# Mutating a nanobody against a RusA-like resolvase

Target, a RusA-like resolvase: MSPEHTLALDWTSPPLTENQRLNRWERARRVRDVRATTALWGRRIRGARRVEVILTWVVADARKRDEDNVVPTLKALCDGLVDAGVVPDDTPRYMVKRMPVVALRRGARPHMELLVRVLDVPTSDVSASMTTEANASQRKAEA

Starting nanobody, numbered sequentially along the chain: DVQLQASGGGSVQAGGSLRLSCVASQNLFGNYVMGWYRQVPGSQRERVALIFDEDPYYAGSVEGRFTISRDNAKNSIYLQMNNLKPEDSAVYYCRALGEGAYWGQGTQVTVSS

Co-folded model of the target and the binder:
């Protein structure tokens, strides 16, 4: 069972962004198409109790790009992973969604990559790991 | 490196049928989403159909008319295109998505009125 699964995406730029000006029908179509990609691909990922999801936008120049603008693409891809049955839902209990990464590779064609990492947490070790994360979350909630 | 070879394009009258084939140079089963895209000159490639395992996905414009299938023993996918319309005229490209992203060369489909 592989702990890591990689999907190469040949999008030179994110199909969905925060600052995009699309009519609602065009945006809905793009969401459906992006979501369908991982709804099919994600079916290869079996037996996961929890996953980490990292979307990388590979670029060829050092022009400044705002990673926040890539989040809508990540959201649609993650919704597709839930559709595929990888995990029951996209809450932090099941899915760790990392901030998208802009990675410079000079000479490469611009594209995107999705990494899904299976978080293999044995049942006996879950409480120790969950306690550390719960303490951090609990401090925020109590503030 | 993965190579995809598409074939089966041609010219037909509206209402006719064609079957496209795409052969992969190696076994992609279990790890890749495969499918078909098409392109009209001056436009971006658009998704026509995808398949993973036995589960297909179709663009709304072709649903009910096109059927995607695969033959694991031959490392192949197929697109059966029925009730063809002039707006289906395009270059059709085979696609594989997994740990890499690969395109086949195009095969021309021309549907005349």
């Amino acid at each position: 069972m592989s702990p890591e699964h990689t999907l190469a995406l040949d999008w030179t730029s994110p199909p969905l962004t925060e600052n995009q000006r699309l009519n609602r029908w065009e945006r809905a179509r793009r969401v459906r198409d992006v979501r369908a990609t991982t709804a099919l691909w994600g079916r290869r990922i079996r037996g996961a109790r929890r996953v980490e999801v990292i979307l990388t936008w590979v670029v060829a120049d050092a022009r400044k790009r705002d990673e926040d603008n890539v989040v809508p693409t990540l959201k649609a891809l993650c919704d597709g992973l839930v559709d595929a049955g990888v995990v029951p839902d996209d809450t932090p209990r099941y899915m760790v969604k990392r901030m998208p990464v802009v990675a410079l590779r000079r000479g490469a064609r611009p594209h995107m990559e999705l990494l899904v990492r299976v978080l293999d947490v044995p049942t006996s070790d879950v409480s120790a790991s969950m306690t550390t994360e719960a303490n951090a979350s609990q401090r925020k909630a109590e503030a | 490196d993965v190579q995809l070879q598409a074939s089966g394009g041609g010219s037909v009258q509206a209402g006719g049928s064609l079957r496209l084939s795409c052969v992969a140079s190696q076994n992609l089963f279990g790890n890749y989403v495969m499918g078909w895209y098409r392109q009209v000159p001056g436009s971006q490639r658009e998704r026509v159909a995808l398949i993973f395992d036995e589960d297909p996905y179709y663009a709304g414009s072709v649903e009910g008319r096109f059927t995607i299938s695969r033959d694991n023993a031959k490392n192949s996918i197929y697109l059966q295109m029925n009730n063809l319309k002039p707006e289906d005229s395009a270059v059709y490209y085979c696609r594989a998505l997994g740990e890499g992203a690969y395109w086949g060369q195009g095969t021309q489909v021309t549907v005349s009125s």

Every structure here is predicted, and every verdict on binding is computed from those structures rather than measured.

## Across the three binding loops

Trial 1. With the starting nanobody as the current lead, what does N31→H/G98→E do?

Result: The variant is predicted to bind worse. In the lead, binder N31 in CDR1 hydrogen-bonds to target R44, while binder G98 in CDR3 makes a backbone-to-backbone hydrogen bond with A8 on a target strand. The variant cannot be placed reliably, so either mutation could be responsible.

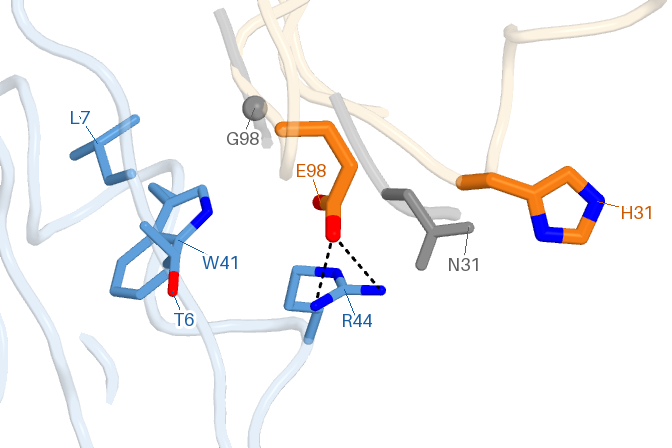
Binder N31→H/G98→E is shown with target T6, L7, W41 and R44, with old side chains gray, new ones orange and target residues blue. Each close-up shows one of several predicted models, with close polar atoms joined by dashes; the text counts only contacts that most of the models share.

Trial 2. How does the nanobody fare with L28→I/D55→G?

Result: The modelled interface deteriorates. Binder L28 in CDR1 has no consistent partner, but D55 in CDR2 rests against target R43 and forms a salt bridge with it. Glycine cannot make that charge pair, though with two mutations and an uncertain pose the cause stays open.

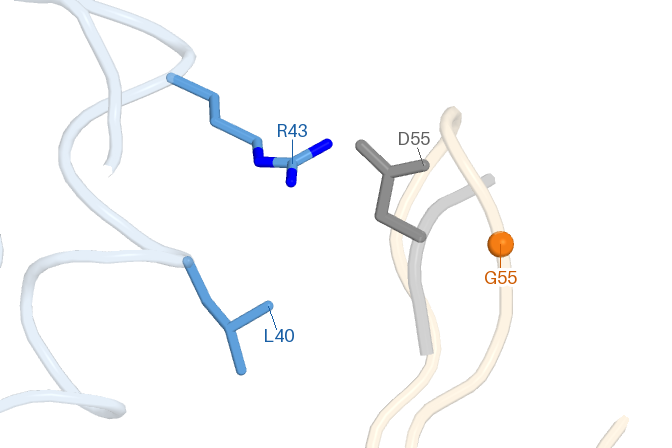
Binder D55→G is shown with target L40 and R43.

Trial 3. What about two tryptophans, L50→W/A101→W?

Result: The pair is predicted to be deleterious. Binder L50 in CDR2 lies against L40 on a target helix, and binder A101 in CDR3 against target A8. A bulky ring may crowd either spot, but no dependable pose emerges to confirm this.

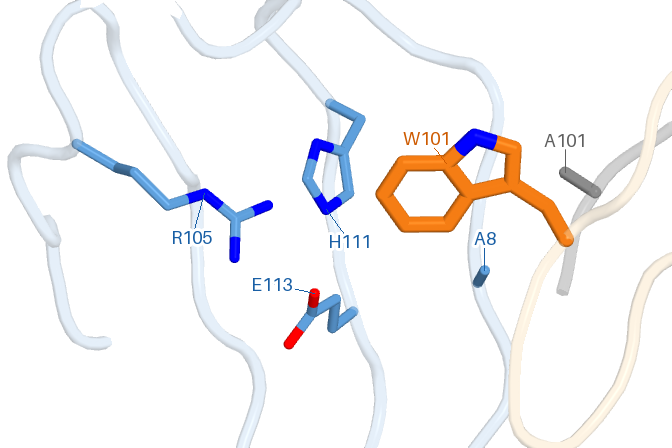
Binder A101→W appears with target A8, R105, H111 and E113.

Trial 4. What follows from E99→S alone, in CDR3?

Result: The nanobody is predicted to bind more weakly. Binder E99 only grazes target T6 and A8, yet with the shorter, uncharged serine the placement becomes uncertain. Such faint contacts do not explain the loss.

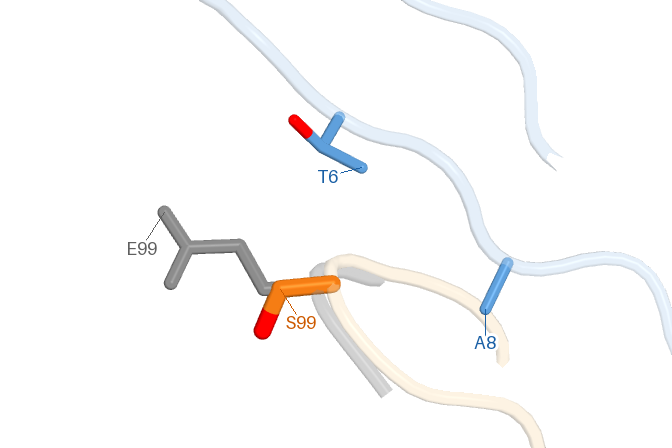
Binder E99→S is drawn with target T6 and A8.

Trial 5. How does the interface respond to V33→E/G98→I?

Result: In the model, it deteriorates. Binder V33 in CDR1 nestles against target L40 and W41, a hydrophobic patch likely to disfavor a charge. Isoleucine at binder position 98 could also constrain the backbone that pairs with target A8. Both ideas are inferences, since the new contacts are unresolved.

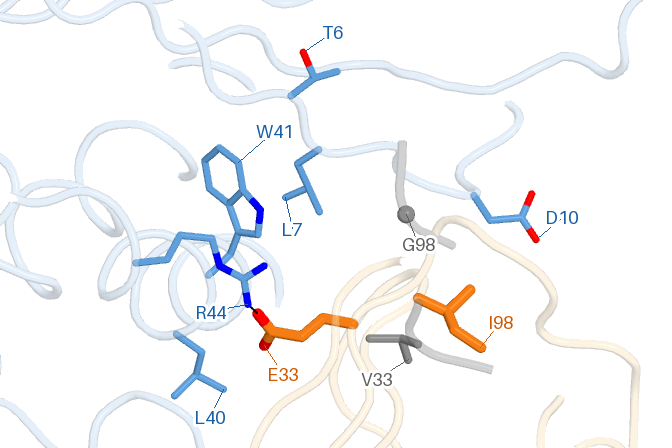
Binder V33→E/G98→I is shown with target T6, L7, D10, L40, W41 and R44.

Trial 6. What happens with E99→T/A101→M, both in CDR3?

Result: This variant is predicted to bind worse. Both original binder residues face target A8, and their replacements yield no trustworthy pose. Given trial 4, losing the glutamate may be enough, so methionine cannot be judged separately.

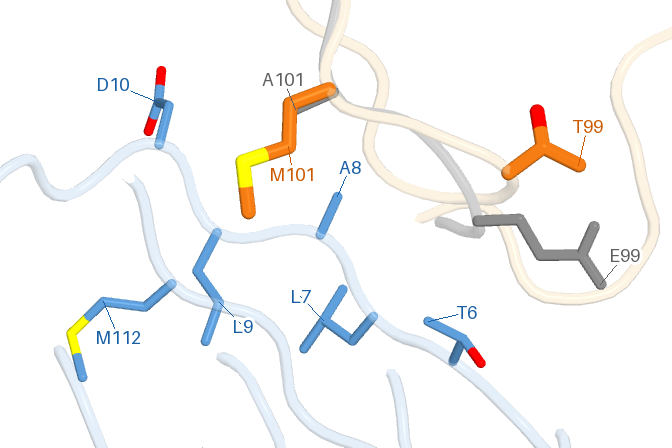
Binder E99→T/A101→M, laid onto the earlier design's pose, appears with target T6, L7, A8, L9, D10 and M112.

Trial 7. And F52→L/D55→G, both in CDR2?

Result: Weaker binding is predicted. The ring of binder F52 lies against target L40, R43 and R44, and a flat aromatic face generally suits both leucine and arginine. A leucine replacement may cover less of this patch, while glycine removes the salt bridge to target R43. The variant's own pose is uncertain.

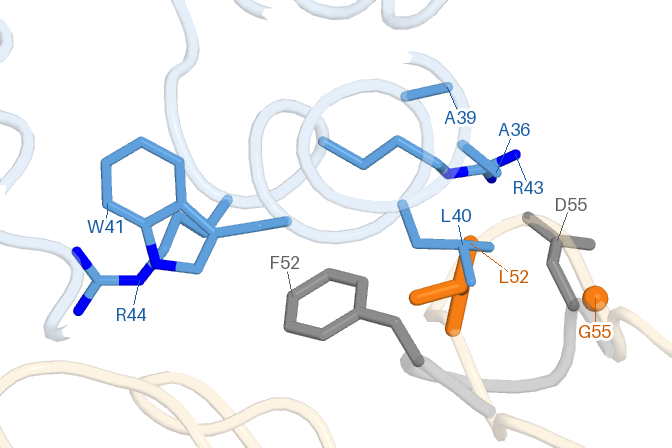
Binder F52→L/D55→G, laid onto the earlier design's pose, appears with target A36, A39, L40, W41, R43 and R44.

## CDR3 on the strand, CDR2 on the helix

Trial 8. What does A101→I do by itself?

Result: The modelled interface improves, and this variant becomes the current lead. Where alanine meets only target A8, binder I101 extends across A8, L9 and D10. Binder L97 also gains contact with target L7 and L9. The larger, branched side chain seems to seat CDR3 more fully along the strand.

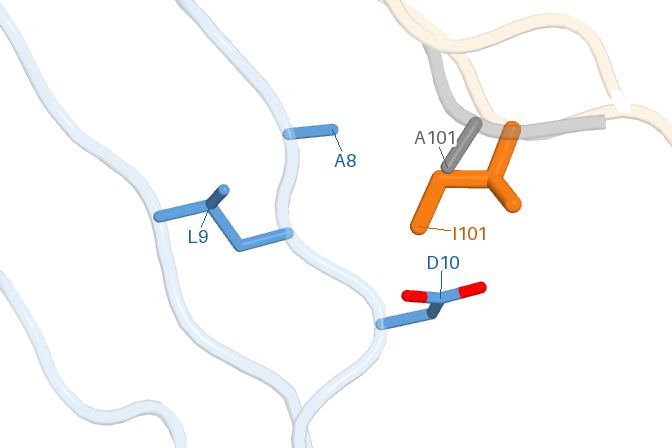
Binder A101→I is shown with target A8, L9 and D10.

Trial 9. With I101 carried forward, what comes of E54→G/D55→G?

Result: The variant is predicted to bind far worse. Binder E54 in CDR2 has no lasting target contact, whereas D55 pairs with target R43. Adjacent glycines remove that pairing and may loosen the loop in this sequence context, but there is no reliable pose to inspect.

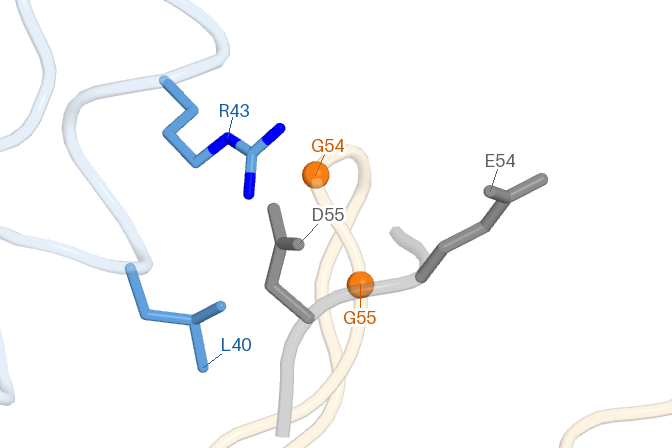
Binder E54→G/D55→G is drawn with target L40 and R43.

Trial 10. What if one CDR2 ring gains a hydroxyl and another loses one, in F52→Y/Y57→F?

Result: The modelled interface deteriorates sharply. Binder Y57 leans on target A36 and hydrogen-bonds to target D33, a bond the phenylalanine ring cannot supply. The added hydroxyl at binder position 52 might also fit poorly against the helix. With the placement unresolved, neither mutation can be singled out.

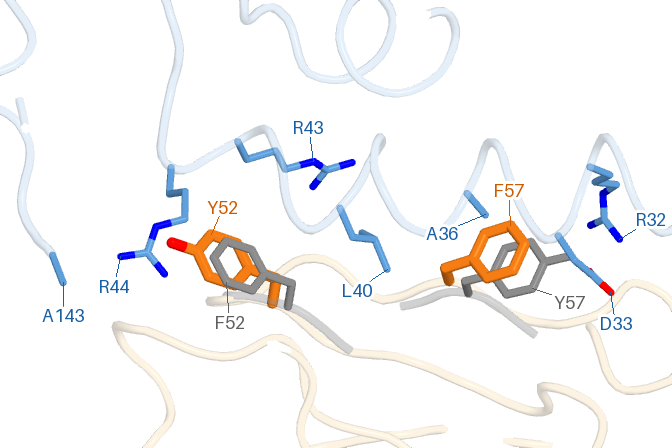
Binder F52→Y/Y57→F appears with target R32, D33, A36, L40, R43, R44 and A143.

Trial 11. How does Y57→M/I101→G compare with the current lead?

Result: It is predicted to bind more weakly. The nanobody adopts another pose, in which its M57 lies against target A39 and L40 and the hydrogen bond to target D33 is gone. Binder G101, lacking a side chain, keeps no regular contact with the strand. Either loss could contribute.

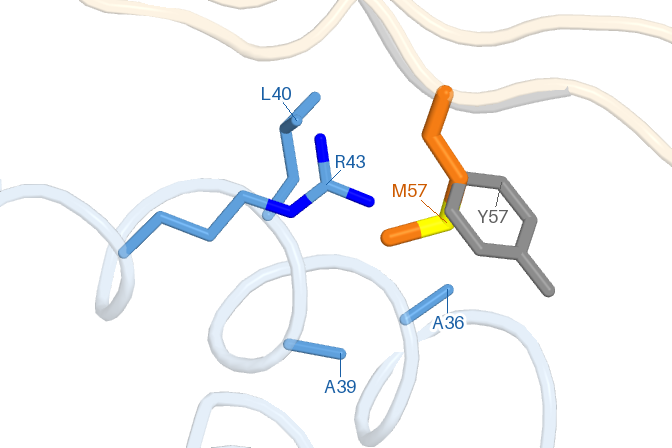
Binder Y57→M is shown with target A36, A39, L40 and R43, with the old binder laid onto the new pose.

Trial 12. What about Y57→W alone?

Result: This mutation is predicted to be strongly deleterious. Tryptophan is aromatic too, but it is larger, lacks the hydroxyl suited to target D33, and leaves the pose uncertain. Together with trials 10 and 11, this suggests that the site prefers tyrosine's particular shape and hydrogen bonding.

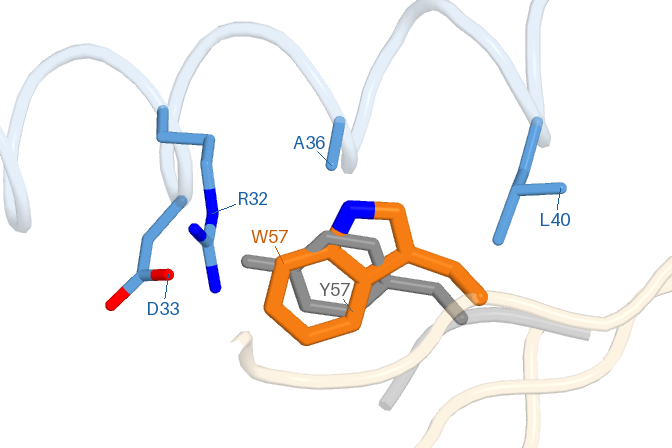
Binder Y57→W is drawn with target R32, D33, A36 and L40.

## Around the rim of the interface

Trial 13. Where does E54→G/G100→K take the design?

Result: It is predicted to bind far better and becomes the current lead. Binder position 54 still has no stable partner, and K100 in CDR3 only brushes target A8, as glycine does. Binder R95 even loses its salt bridge to target D10, and binder L97 its contact with target L9. The contacts do not explain the gain, and neither mutation can take the credit alone.

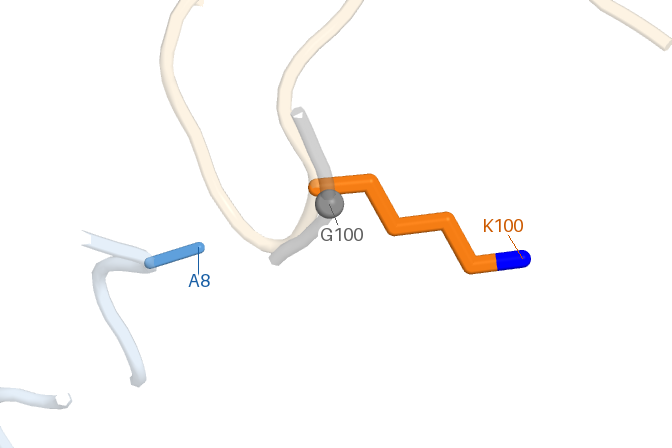
Binder G100→K is shown with target A8.

Trial 14. Keeping G54, K100 and I101, what does D55→G/P56→T do?

Result: Tighter binding is predicted, making this the current lead. The salt bridge from binder position 55 to target R43 disappears, and binder G55 and T56 merely skim the helix. However, binder D53 now rests against target R43 and makes a backbone hydrogen bond to it, while binder F52 reaches target W41.

CDR2 may therefore resettle in a way that repays the lost charge pair. This design differs from that of trial 9 only by T56 and K100, so one or both change how the double-glycine loop fares.

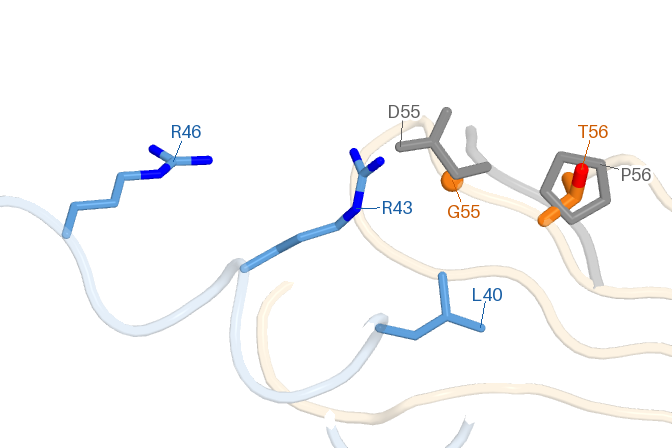
Binder D55→G/P56→T appears with target L40, R43 and R46.

Trial 15. What happens when G54→E/I101→A restores two starting residues?

Result: The modelled interface deteriorates, so the current lead stays. Binder E54 gains a salt bridge to target R43, but A101 retains only a faint touch on target A8. Binder D53 loses its hold on target R43, and binder F52 its contact with target W41. Trial 8 points to the missing isoleucine as a likely contributor, though E54 may also disturb CDR2.

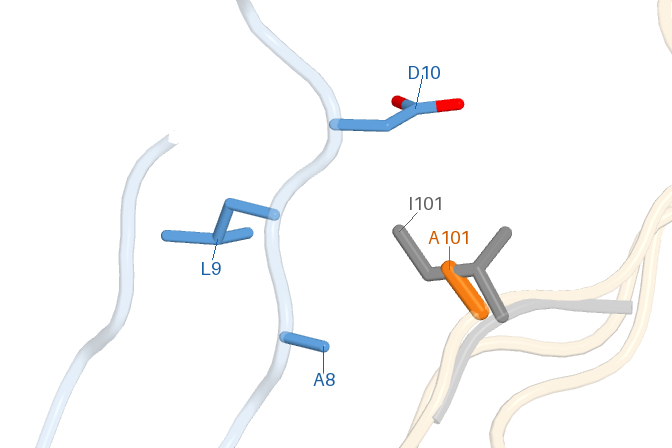
Binder I101→A is drawn with target A8, L9 and D10.

## The whole interface

The best design comes from trial 14. It carries E54→G/D55→G/P56→T/G100→K/A101→I, has a confidently modelled interface, and is predicted to bind far better than the starting nanobody.

Final sequence: DVQLQASGGGSVQAGGSLRLSCVASQNLFGNYVMGWYRQVPGSQRERVALIFDGGTYYAGSVEGRFTISRDNAKNSIYLQMNNLKPEDSAVYYCRALGEKIYWGQGTQVTVSS

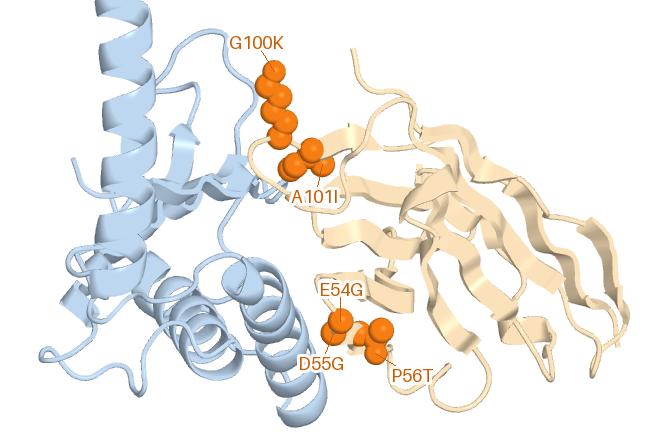
The whole final complex is shown with the target pale blue, the binder pale orange and the side chains that differ from the start as orange spheres.

So what does this target want? Along its strand, the predictions favor hydrophobic side chains around a backbone pairing: binder L97 on target L7, binder G98 bonded to target A8, and binder I101 across target A8 to D10. That isoleucine is the only gain traced to a single mutation. Framework W103 adds a hydrogen bond to target D10.

On the helix, they favor nonpolar binder V33, L50 and aromatic F52 over the patch around target L40 and W41, with a tyrosine at binder position 57 bonding to target R32 and D33. Polar contacts surround this core: binder N31 to target R44, framework R47 to target D33 and T37, binder D53 to target R43 and R46, and the binder Y58 backbone to target R32.

The predictions argue against replacing binder Y57 or E99. Less certainly, because the mutations come in pairs, they disfavor a charge at binder position 33, tryptophan at 50, and substitutes for F52 or G98. They do not favor preserving every salt bridge, since those from binder D55 and R95 both disappear as the modelled interface improves.